# Side-chain changes in a minibinder designed against FlgA

The target was a flagellar basal body P-ring formation protein FlgA C-terminal domain-containing protein from Pseudomonadota, possibly one domain of a longer chain.

Target sequence: MRGPLALLAALAVIAPAQAHRGHDSLAVVTLADGKVTVSHRFEAHDIEPALAKIAPQAQTSLDDPAAMAALRSYIQRRFVLTIDGKPVPLTYATTDLSHAEVRIDYTGRAPRKPKSVAIRSTVLTDVYRGQVNQVNVRQGNVVKSLTLRGAGTGSVTLG

Starting 63-residue minibinder: MSPALRAEAEKAIEQYRRFLLIFEDYLEKNGGVIDPDSFHGKYFAAKFRRFRDRFESIRRRAQ

Modelled complex:
């Protein structure tokens, strides 16, 4: 057991780091057929350490069900979707863990021909000072983008 | 080793592999450096320590 860990030697101190460039997330909001899907995408090396603050009573691990449940609730509280002036309740659908990306999907109901989408996202702004929350709103071939910081409010008009 | 302990070890190895991919991705995106006093530096050190302790516990219980 110790042999494989020793070979990875990842506990060795490395020279002081240059500043990390910044912390970004992406939320892809897809509107189709009276339905909306919100796919939240995070770098695993940003979201897993953030669990220490988001889920202080759970393990700081993407493998801990209690931590992931707290993360899902945290996202629901900090990402607010309004379509045509009406708040959209979002329901957790699935989590997909890739090599370097964590994807957490939610679904909700939407008008079949939505005209406006308003978003407030403060996800991870309480963890990282430089957090940028990017949002792509997709309907068919139309893509509209928002870049949210701080108070994190924006809107787009759909055709 | 008992079947339960073997299953525990296999799960620990799988989780460690995923953690190493997270660490490798961080190093790649951060120029191959870690500040040990930074938020990320402390996170990685703690995770490596926890995996070490977990594997040692499994090893001791397998004797």
């Amino acid at each position: 057991m110790r042999g494989p860990l020793a070979l990875l030697a990842a506990l060795a101190v490395i020279a002081p780091a240059q500043a990390h460039r910044g912390h970004d997330s992406l939320a892809v909001v897809t509107l189709a057929d009276g339905k909306v899907t919100v796919s939240h995408r995070f770098e695993a090396h940003d979201i897993e350490p953030a669990l220490a603050k988001i889920a202080p009573q759970a393990q700081t691990s993407l493998d801990d069900p209690a931590a992931m449940a707290a993360l899902r609730s945290y996202i629901q509280r900090r990402f607010v979707l309004t379509i045509d002036g009406k708040p959209v309740p979002l329901t957790y659908a699935t989590t997909d863990l890739s090599h370097a990306e964590v994807r957490i999907d939610y679904t909700g109901r939407a008008p079949r021909k939505p005209k406006s989408v308003a978003i407030r996202s403060t996800v991870l702004t309480d963890v990282y000072r430089g957090q940028v929350n990017q949002v792509n709103v997709r309907q068919g071939n139309v893509v509209k983008s928002l870049t949210l910081r701080g108070a994190g409010t924006g809107s787009v008009t759909l055709g | 080793m008992s079947p339960a302990l073997r299953a525990e070890a296999e799960k620990a190895i799988e989780q460690y592999r995923r953690f190493l991919l997270i660490f490798e991705d961080y190093l790649e995106k951060n120029g191959g450096v870690i500040d040990p006093d930074s938020f990320h530096g402390k996170y990685f050190a703690a995770k490596f320590r926890r995996f070490r302790d977990r594997f040692e516990s499994i090893r001791r219980r397998a004797q």

The site centred on a helical stretch of the target containing Ala44, His45, Asp46, Glu48 and Pro49, with loop residues Glu43, Asp63, Ala100 and Tyr128 around it. The binder's first helix ran past target Asp63, Ala44, His45 and Glu43, while its second met target His45, Asp46, Glu48, Pro49 and Tyr128. All structures and effects described here were computed, and none was confirmed by experiment.

Each mutant was made from, and compared with, the best design at that point, called the parent sequence. Mutations always refer to the binder.

## 1. P36N

Pro36 lay in the binder's connecting loop and had no consistent contact with the target. Bearing P36N, the binder was predicted to bind about as strongly as the parent sequence, which was retained. The pose shifted, but Asn36 also found no partner, suggesting that the interface did not depend on proline's rigidity here.

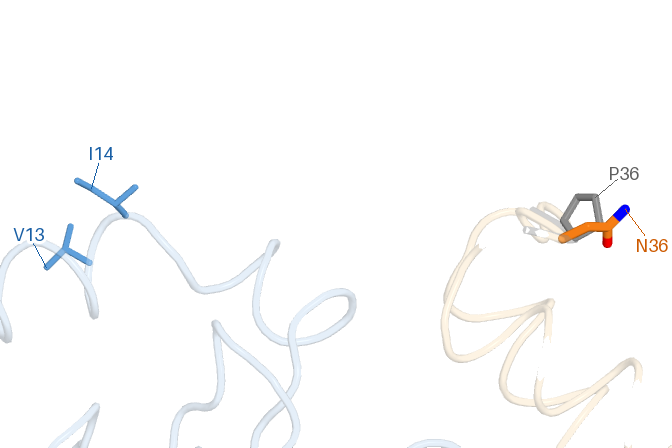
P36N near target Val13 and Ile14, with the old side chain in gray, the new one in orange and target residues in blue. These views use one predicted model apiece and draw its polar contacts as dashes; the description keeps to bonds found in a majority of the models.

## 2. K47P

Lys47, in the binder's second helix, formed a salt bridge with target Glu48. Predicted affinity worsened greatly with K47P, and the mutation was discarded. The mutant could not be placed on the target with confidence. Proline removes the positive charge and also lacks the amide hydrogen needed within a helix, so the lost salt bridge, a distorted helix or both may have been responsible.

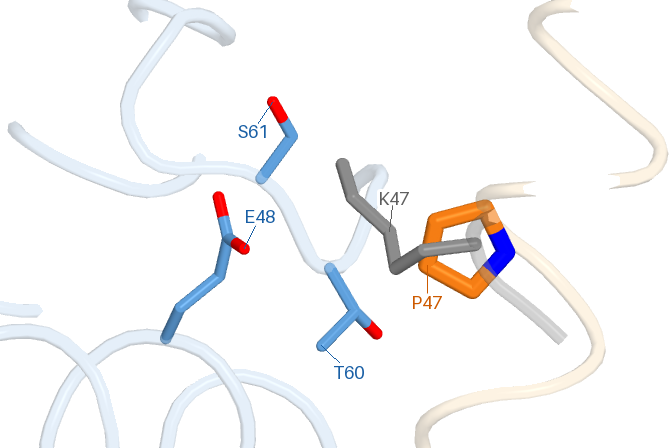
K47P with target Glu48, Thr60 and Ser61.

## 3. V33Y+E56R

Binder loop residue Val33 grazed target Ile14 and Ala15, while Glu56 in the second helix had no lasting contact. Our model estimated that V33Y+E56R left binding essentially unchanged, and neither mutation was kept. In a shifted pose, Tyr33 only brushed target Leu11 and Ile14, and Arg56 remained unengaged. The aromatic ring apparently found no surface to settle against.

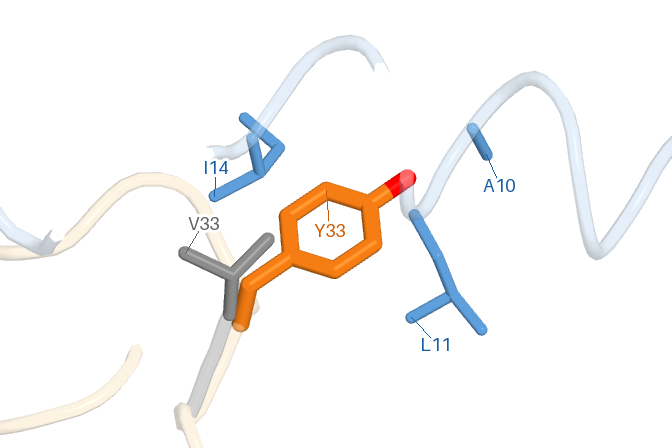
V33Y with target Ala10, Leu11 and Ile14, the old binder superposed on the new pose.

## 4. E56R

This mutant reversed the charge of the binder's unengaged Glu56 on its own. It was expected to bind about as avidly as the parent sequence, which stayed in place. The pose moved, but Arg56 formed no persistent contact, so charge seemed to matter little at this position.

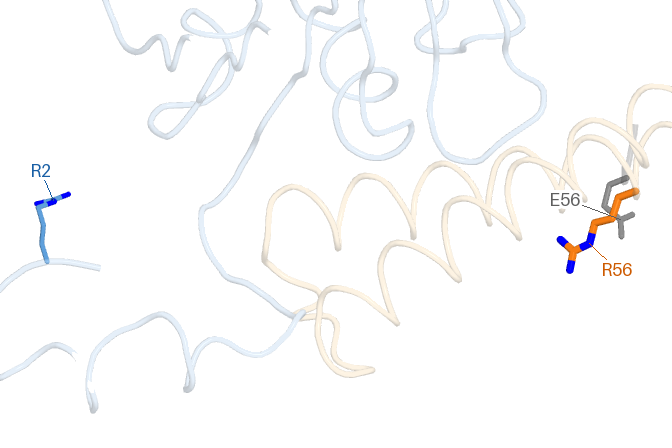
E56R near target Arg2.

## 5. F48W+F55Y

Phe48 and Phe55, both in the binder's second helix, rested on target Leu11 and Met1, respectively. After F48W+F55Y, computed affinity was about the same, and the pair was not adopted. The pose changed: Trp48 lay against target Leu5 and Leu8, Tyr55 had no regular partner, and binder Leu21 gained packing on target Ala100. One set of hydrophobic contacts may simply have substituted for another.

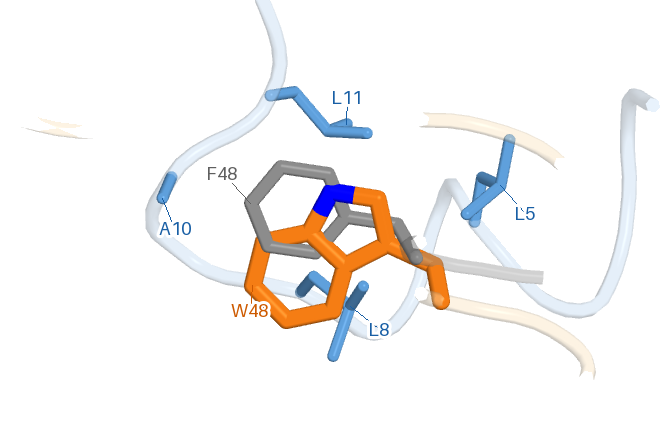
F48W with target Leu5, Leu8, Ala10 and Leu11.

## 6. F48R

Here binder Phe48, which lay against target Leu11, was exchanged for a charged residue. Predicted affinity for the F48R mutant stayed about level, and the parent sequence was kept. Arg48 made no stable contact in the shifted pose. Since both a larger ring and a charge were tolerated, packing from this position onto the target's N-terminal segment probably contributed little.

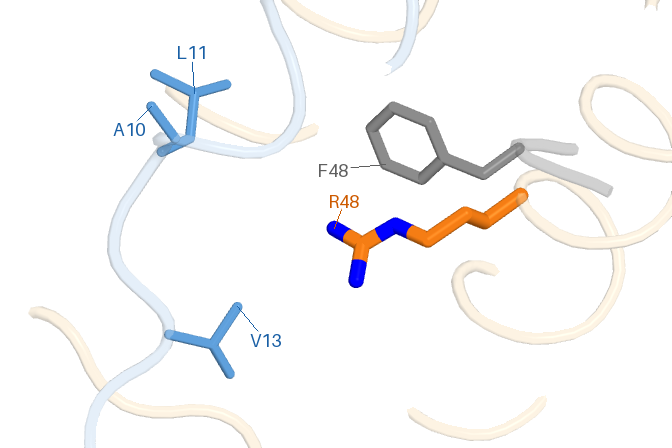
F48R near target Ala10, Leu11 and Val13.

## 7. F39A+H40Y

Early in the binder's second helix, Phe39 packed against target Pro49 and Tyr128, and His40 hydrogen-bonded to target Asp46 and the backbone of His45. Bearing F39A+H40Y, the binder was predicted to bind less strongly, and the pair was rejected. No reliable pose emerged. Alanine removes an aromatic surface, and tyrosine may be too long to reproduce histidine's hydrogen bonds, but the two effects could not be separated.

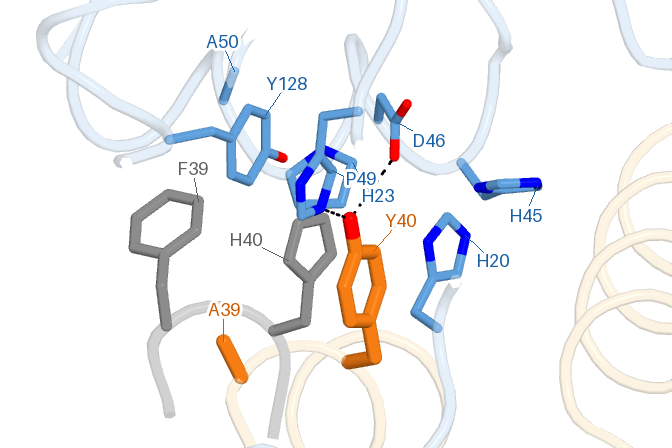
F39A+H40Y with target residues including His45, Asp46, Pro49 and Tyr128.

## 8. E56D

Binder Glu56, which had no settled target partner, was shortened by one methylene group with its charge preserved. Modelled affinity was maintained with E56D, and the parent sequence stood. Asp56 likewise made no lasting contact, although the pose shifted. Together with E56R, this suggested a position outside the working interface.

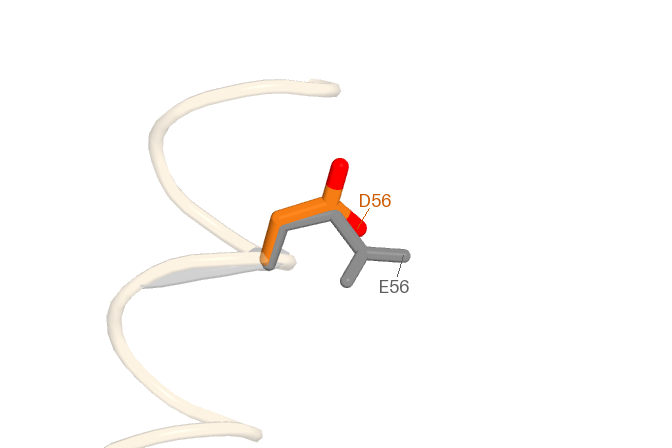
E56D with the old binder superposed on the new pose and no target residue close enough to be drawn.

## 9. Y16F

Tyr16, in the binder's first helix, did not consistently touch the target. Our model estimated that Y16F did not appreciably change binding, and it was not carried forward. The pose moved, but Phe16 was equally unengaged, so the deleted hydroxyl presumably had no interfacial role.

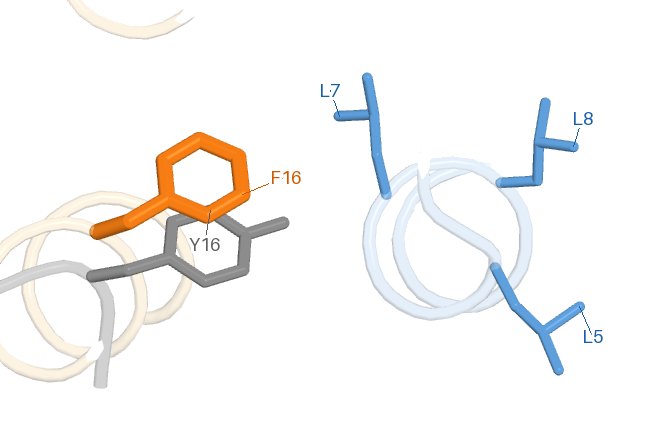
Y16F near target Leu5, Leu7 and Leu8.

## 10. V33R

The binder's loop residue Val33, in marginal contact with target Ile14 and Ala15, was replaced by arginine. This mutant was expected to bind more avidly than the parent sequence, and it became the new parent. Arg33 itself only skimmed target Ala15, but the pose shifted and binder Phe39 gained packing on target Val127. The contacts of the arginine did not explain the improvement, which may have arisen indirectly from how the binder sat.

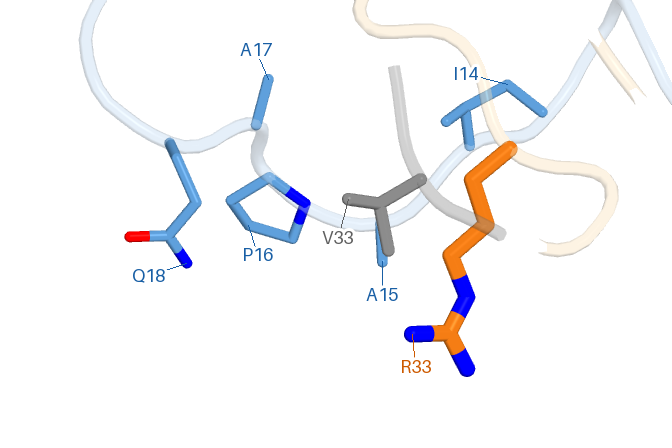
V33R with target residues Ile14 to Gln18.

## 11. I22Y

Ile22, in the binder's first helix, packed against target Ala44 and His45. After I22Y, predicted affinity was higher, and the mutation joined V33R in the parent sequence. Tyr22 kept the contact with target Ala44 and, in place of His45, reached Leu62 and Ala100. The longer aromatic side chain probably filled this nonpolar patch more completely than isoleucine had.

The pose also adjusted. Binder Lys29 gained packing on target Glu43, while binder Phe39 left target Val127, and binder Tyr43 and Lys47 lost their contacts with target Thr60. Those contacts were apparently expendable.

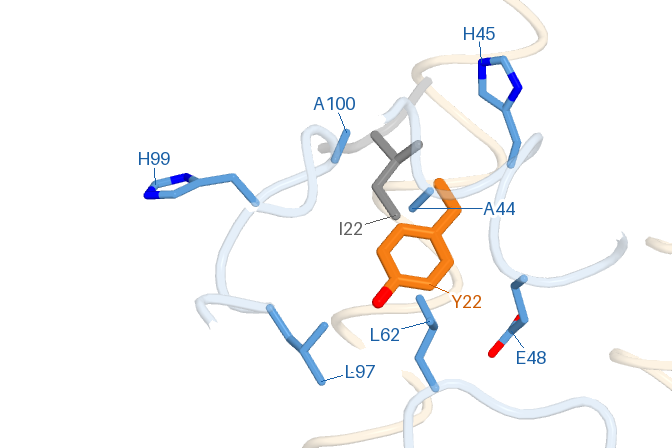
I22Y with target residues including Ala44, His45, Leu62, Leu97 and Ala100.

## 12. L21I+R33K

Leu21 in the binder's first helix lightly touched target Ser98 and Ala100, and loop residue Arg33 now grazed target Gln18. Predicted affinity for the L21I+R33K mutant stayed much the same, so neither mutation was retained. Ile21 packed on target Ala100, Lys33 had no steady partner, and binder Tyr22 gained a hydrogen bond to the backbone of target Leu97. Both exchanges were conservative, and their effects may have been small or offsetting.

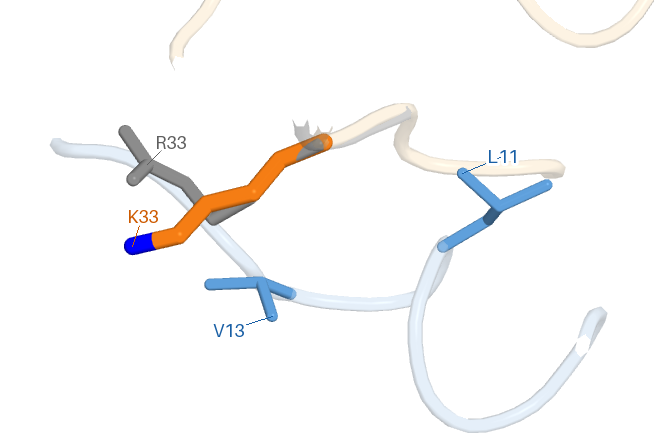
R33K near target Leu11 and Val13, the old binder superposed on the new pose.

## 13. F39R

The ring of binder Phe39 lay against target Pro49 and Tyr128. Bearing F39R, the binder was predicted to bind far less strongly, and the mutation was dropped. The model found no dependable pose. Proline and tyrosine rings make good partners for an aromatic face, and a flexible, charged side chain probably could not replace that packing. This single mutation implicated Phe39 directly, as the earlier double mutant could not.

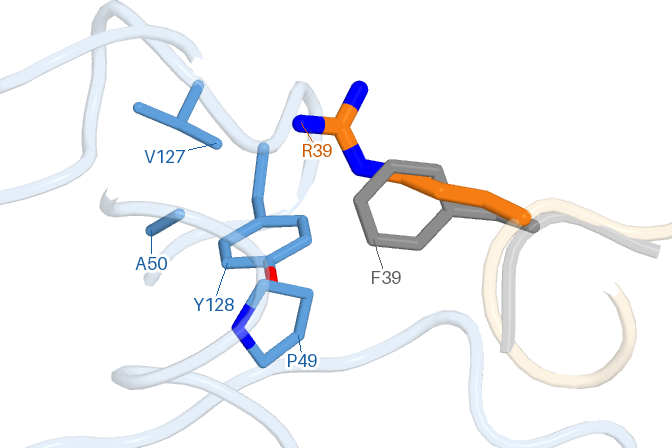
F39R with target Pro49, Ala50, Val127 and Tyr128, the mutant superposed on the parent's pose.

## 14. D25H+S38D

Asp25, in the binder's first helix, hydrogen-bonded to target His45 and packed on His45 and Ala100, but also lay near the like charge of target Glu43. Binder loop residue Ser38 had no regular contact. Computed affinity improved with D25H+S38D, and both mutations entered the parent sequence.

His25 hydrogen-bonded to target Glu43 and still packed on Ala100, whereas Asp38 remained unengaged. As the pose shifted, binder Tyr22 bonded to the backbone of target Leu97, binder Phe39 reached target His23, and binder Phe44 met target His45. Binder His40 lost its bond to the target His45 backbone. Replacing a repulsion with a hydrogen bond was a plausible cause of the gain, although neither mutation was tested alone.

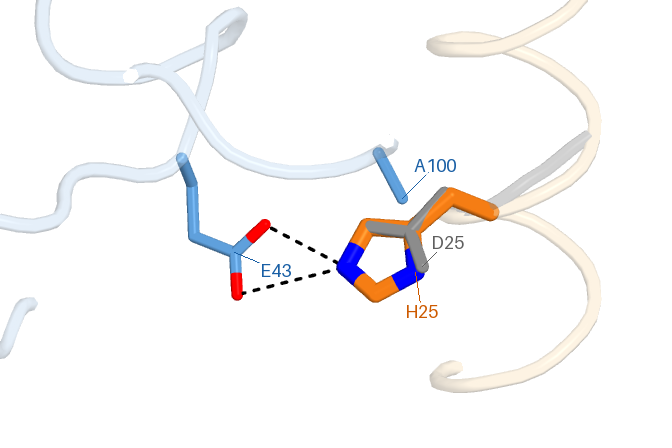
D25H with target Glu43 and Ala100, the old binder superposed on the new pose.

## 15. F39Y

Binder Phe39 now packed against target His23, Pro49 and Tyr128. Our model estimated that F39Y diminished binding, and phenylalanine was kept. In the altered pose, Tyr39 still touched target His23 and Tyr128 but had lost Pro49. The added hydroxyl may have been too bulky or polar for the space, displacing the ring. As with arginine, the result pointed to a preference for a nonpolar aromatic group.

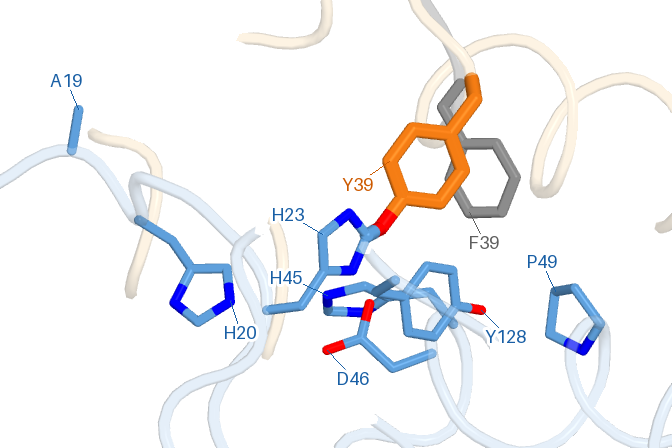
F39Y with target residues including His23, Pro49 and Tyr128.

## 16. A12L

Ala12, in the binder's first helix, made no persistent contact with the target. The A12L mutant was expected to bind about as avidly as the parent sequence and did not replace it. Leu12 made no such contact either, so the extra hydrophobic surface presumably had nothing on the target to cover.

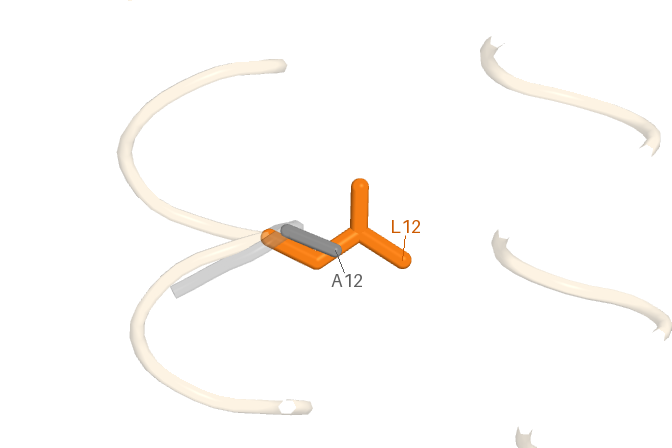
A12L, with no target residue close enough to be drawn.

## 17. E14V

Glu14, also in the binder's first helix, had no consistent target partner. After E14V, modelled affinity was about the same, and the parent sequence remained. Val14 stayed out of the interface, while a shift in pose let binder Lys47 pack on target Glu48. Neither that contact nor the loss of negative charge appeared to count for much.

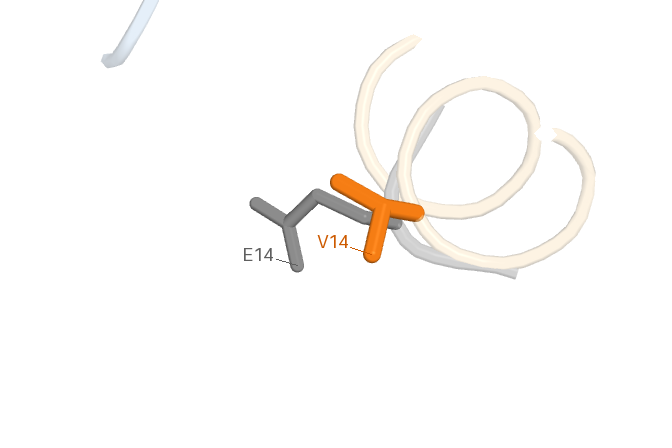
E14V, with no target residue near enough to be shown.

## 18. N30Y+Y43S

Asn30, in the binder's first helix, by now had no steady contact. Tyr43, in the second, packed on target His45, Glu48 and Pro49 and hydrogen-bonded to Glu48. Predicted affinity for the N30Y+Y43S mutant fell sharply, and both mutations were rejected.

Tyr30 merely brushed target Arg21 and His45, and Ser43 retained only target Pro49. The pose shifted, with binder His40 regaining its bond to the target His45 backbone and binder Phe39 losing target His23. Serine was probably too short to supply tyrosine's packing and hydrogen bond, though a contribution from N30Y could not be excluded.

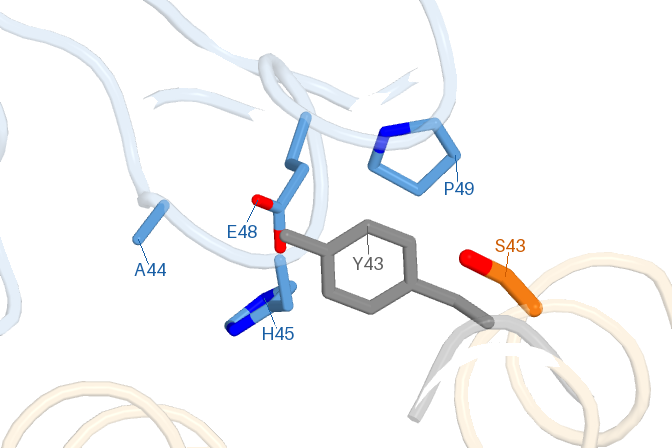
Y43S with target Ala44, His45, Glu48 and Pro49.

## The final design and the requirements of the site

The best design carried I22Y+D25H+V33R+S38D. It had a confidently modelled interface and was predicted to bind far better than the starting design.

Final sequence: MSPALRAEAEKAIEQYRRFLLYFEHYLEKNGGRIDPDDFHGKYFAAKFRRFRDRFESIRRRAQ

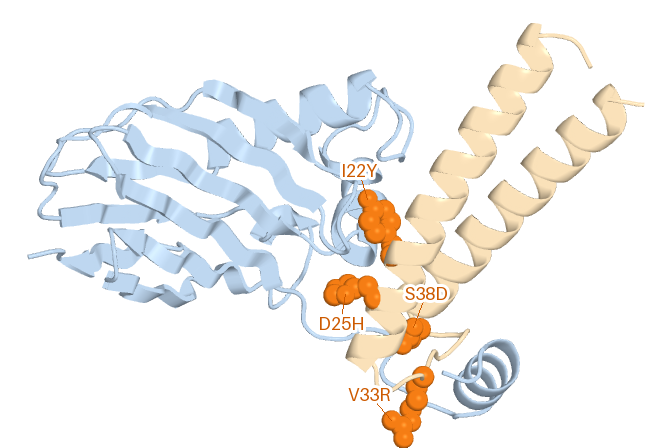
The final complex, with the target in pale blue, the binder in pale orange and side chains differing from the start as orange spheres.

The predictions favored aromatic side chains at the centre of the interface. Binder position 39 was best served by phenylalanine, against target His23, Pro49 and Tyr128. Position 22 favored tyrosine over isoleucine, covering target Ala44, Leu62 and Ala100 and bonding to the Leu97 backbone. Tyrosine also appeared to suit position 43, against target His45, Glu48 and Pro49, although that evidence came from a double mutant. Binder Tyr26 and Phe44 on target His45, and binder Leu21 on target His99 and Ala100, completed the packing.

Around this core, the favored design met the target's acidic residues with positive charges or hydrogen-bonding groups. Binder Gln15 and Arg18 faced target Asp63, binder His25 and Lys29 faced target Glu43, binder His40 faced target Asp46, and binder Lys47 faced target Glu48. Most of these pairings were not tested individually. Arginine was favored over valine at binder position 33 for reasons that remained unclear, while the changes tried at positions 12, 14, 16, 36, 48, 55 and 56 made little predicted difference.

The predictions argued against arginine or even tyrosine at binder position 39, and against proline at helical position 47. More tentatively, they disfavored a small residue at position 43 and an acidic one at position 25, beside target Glu43.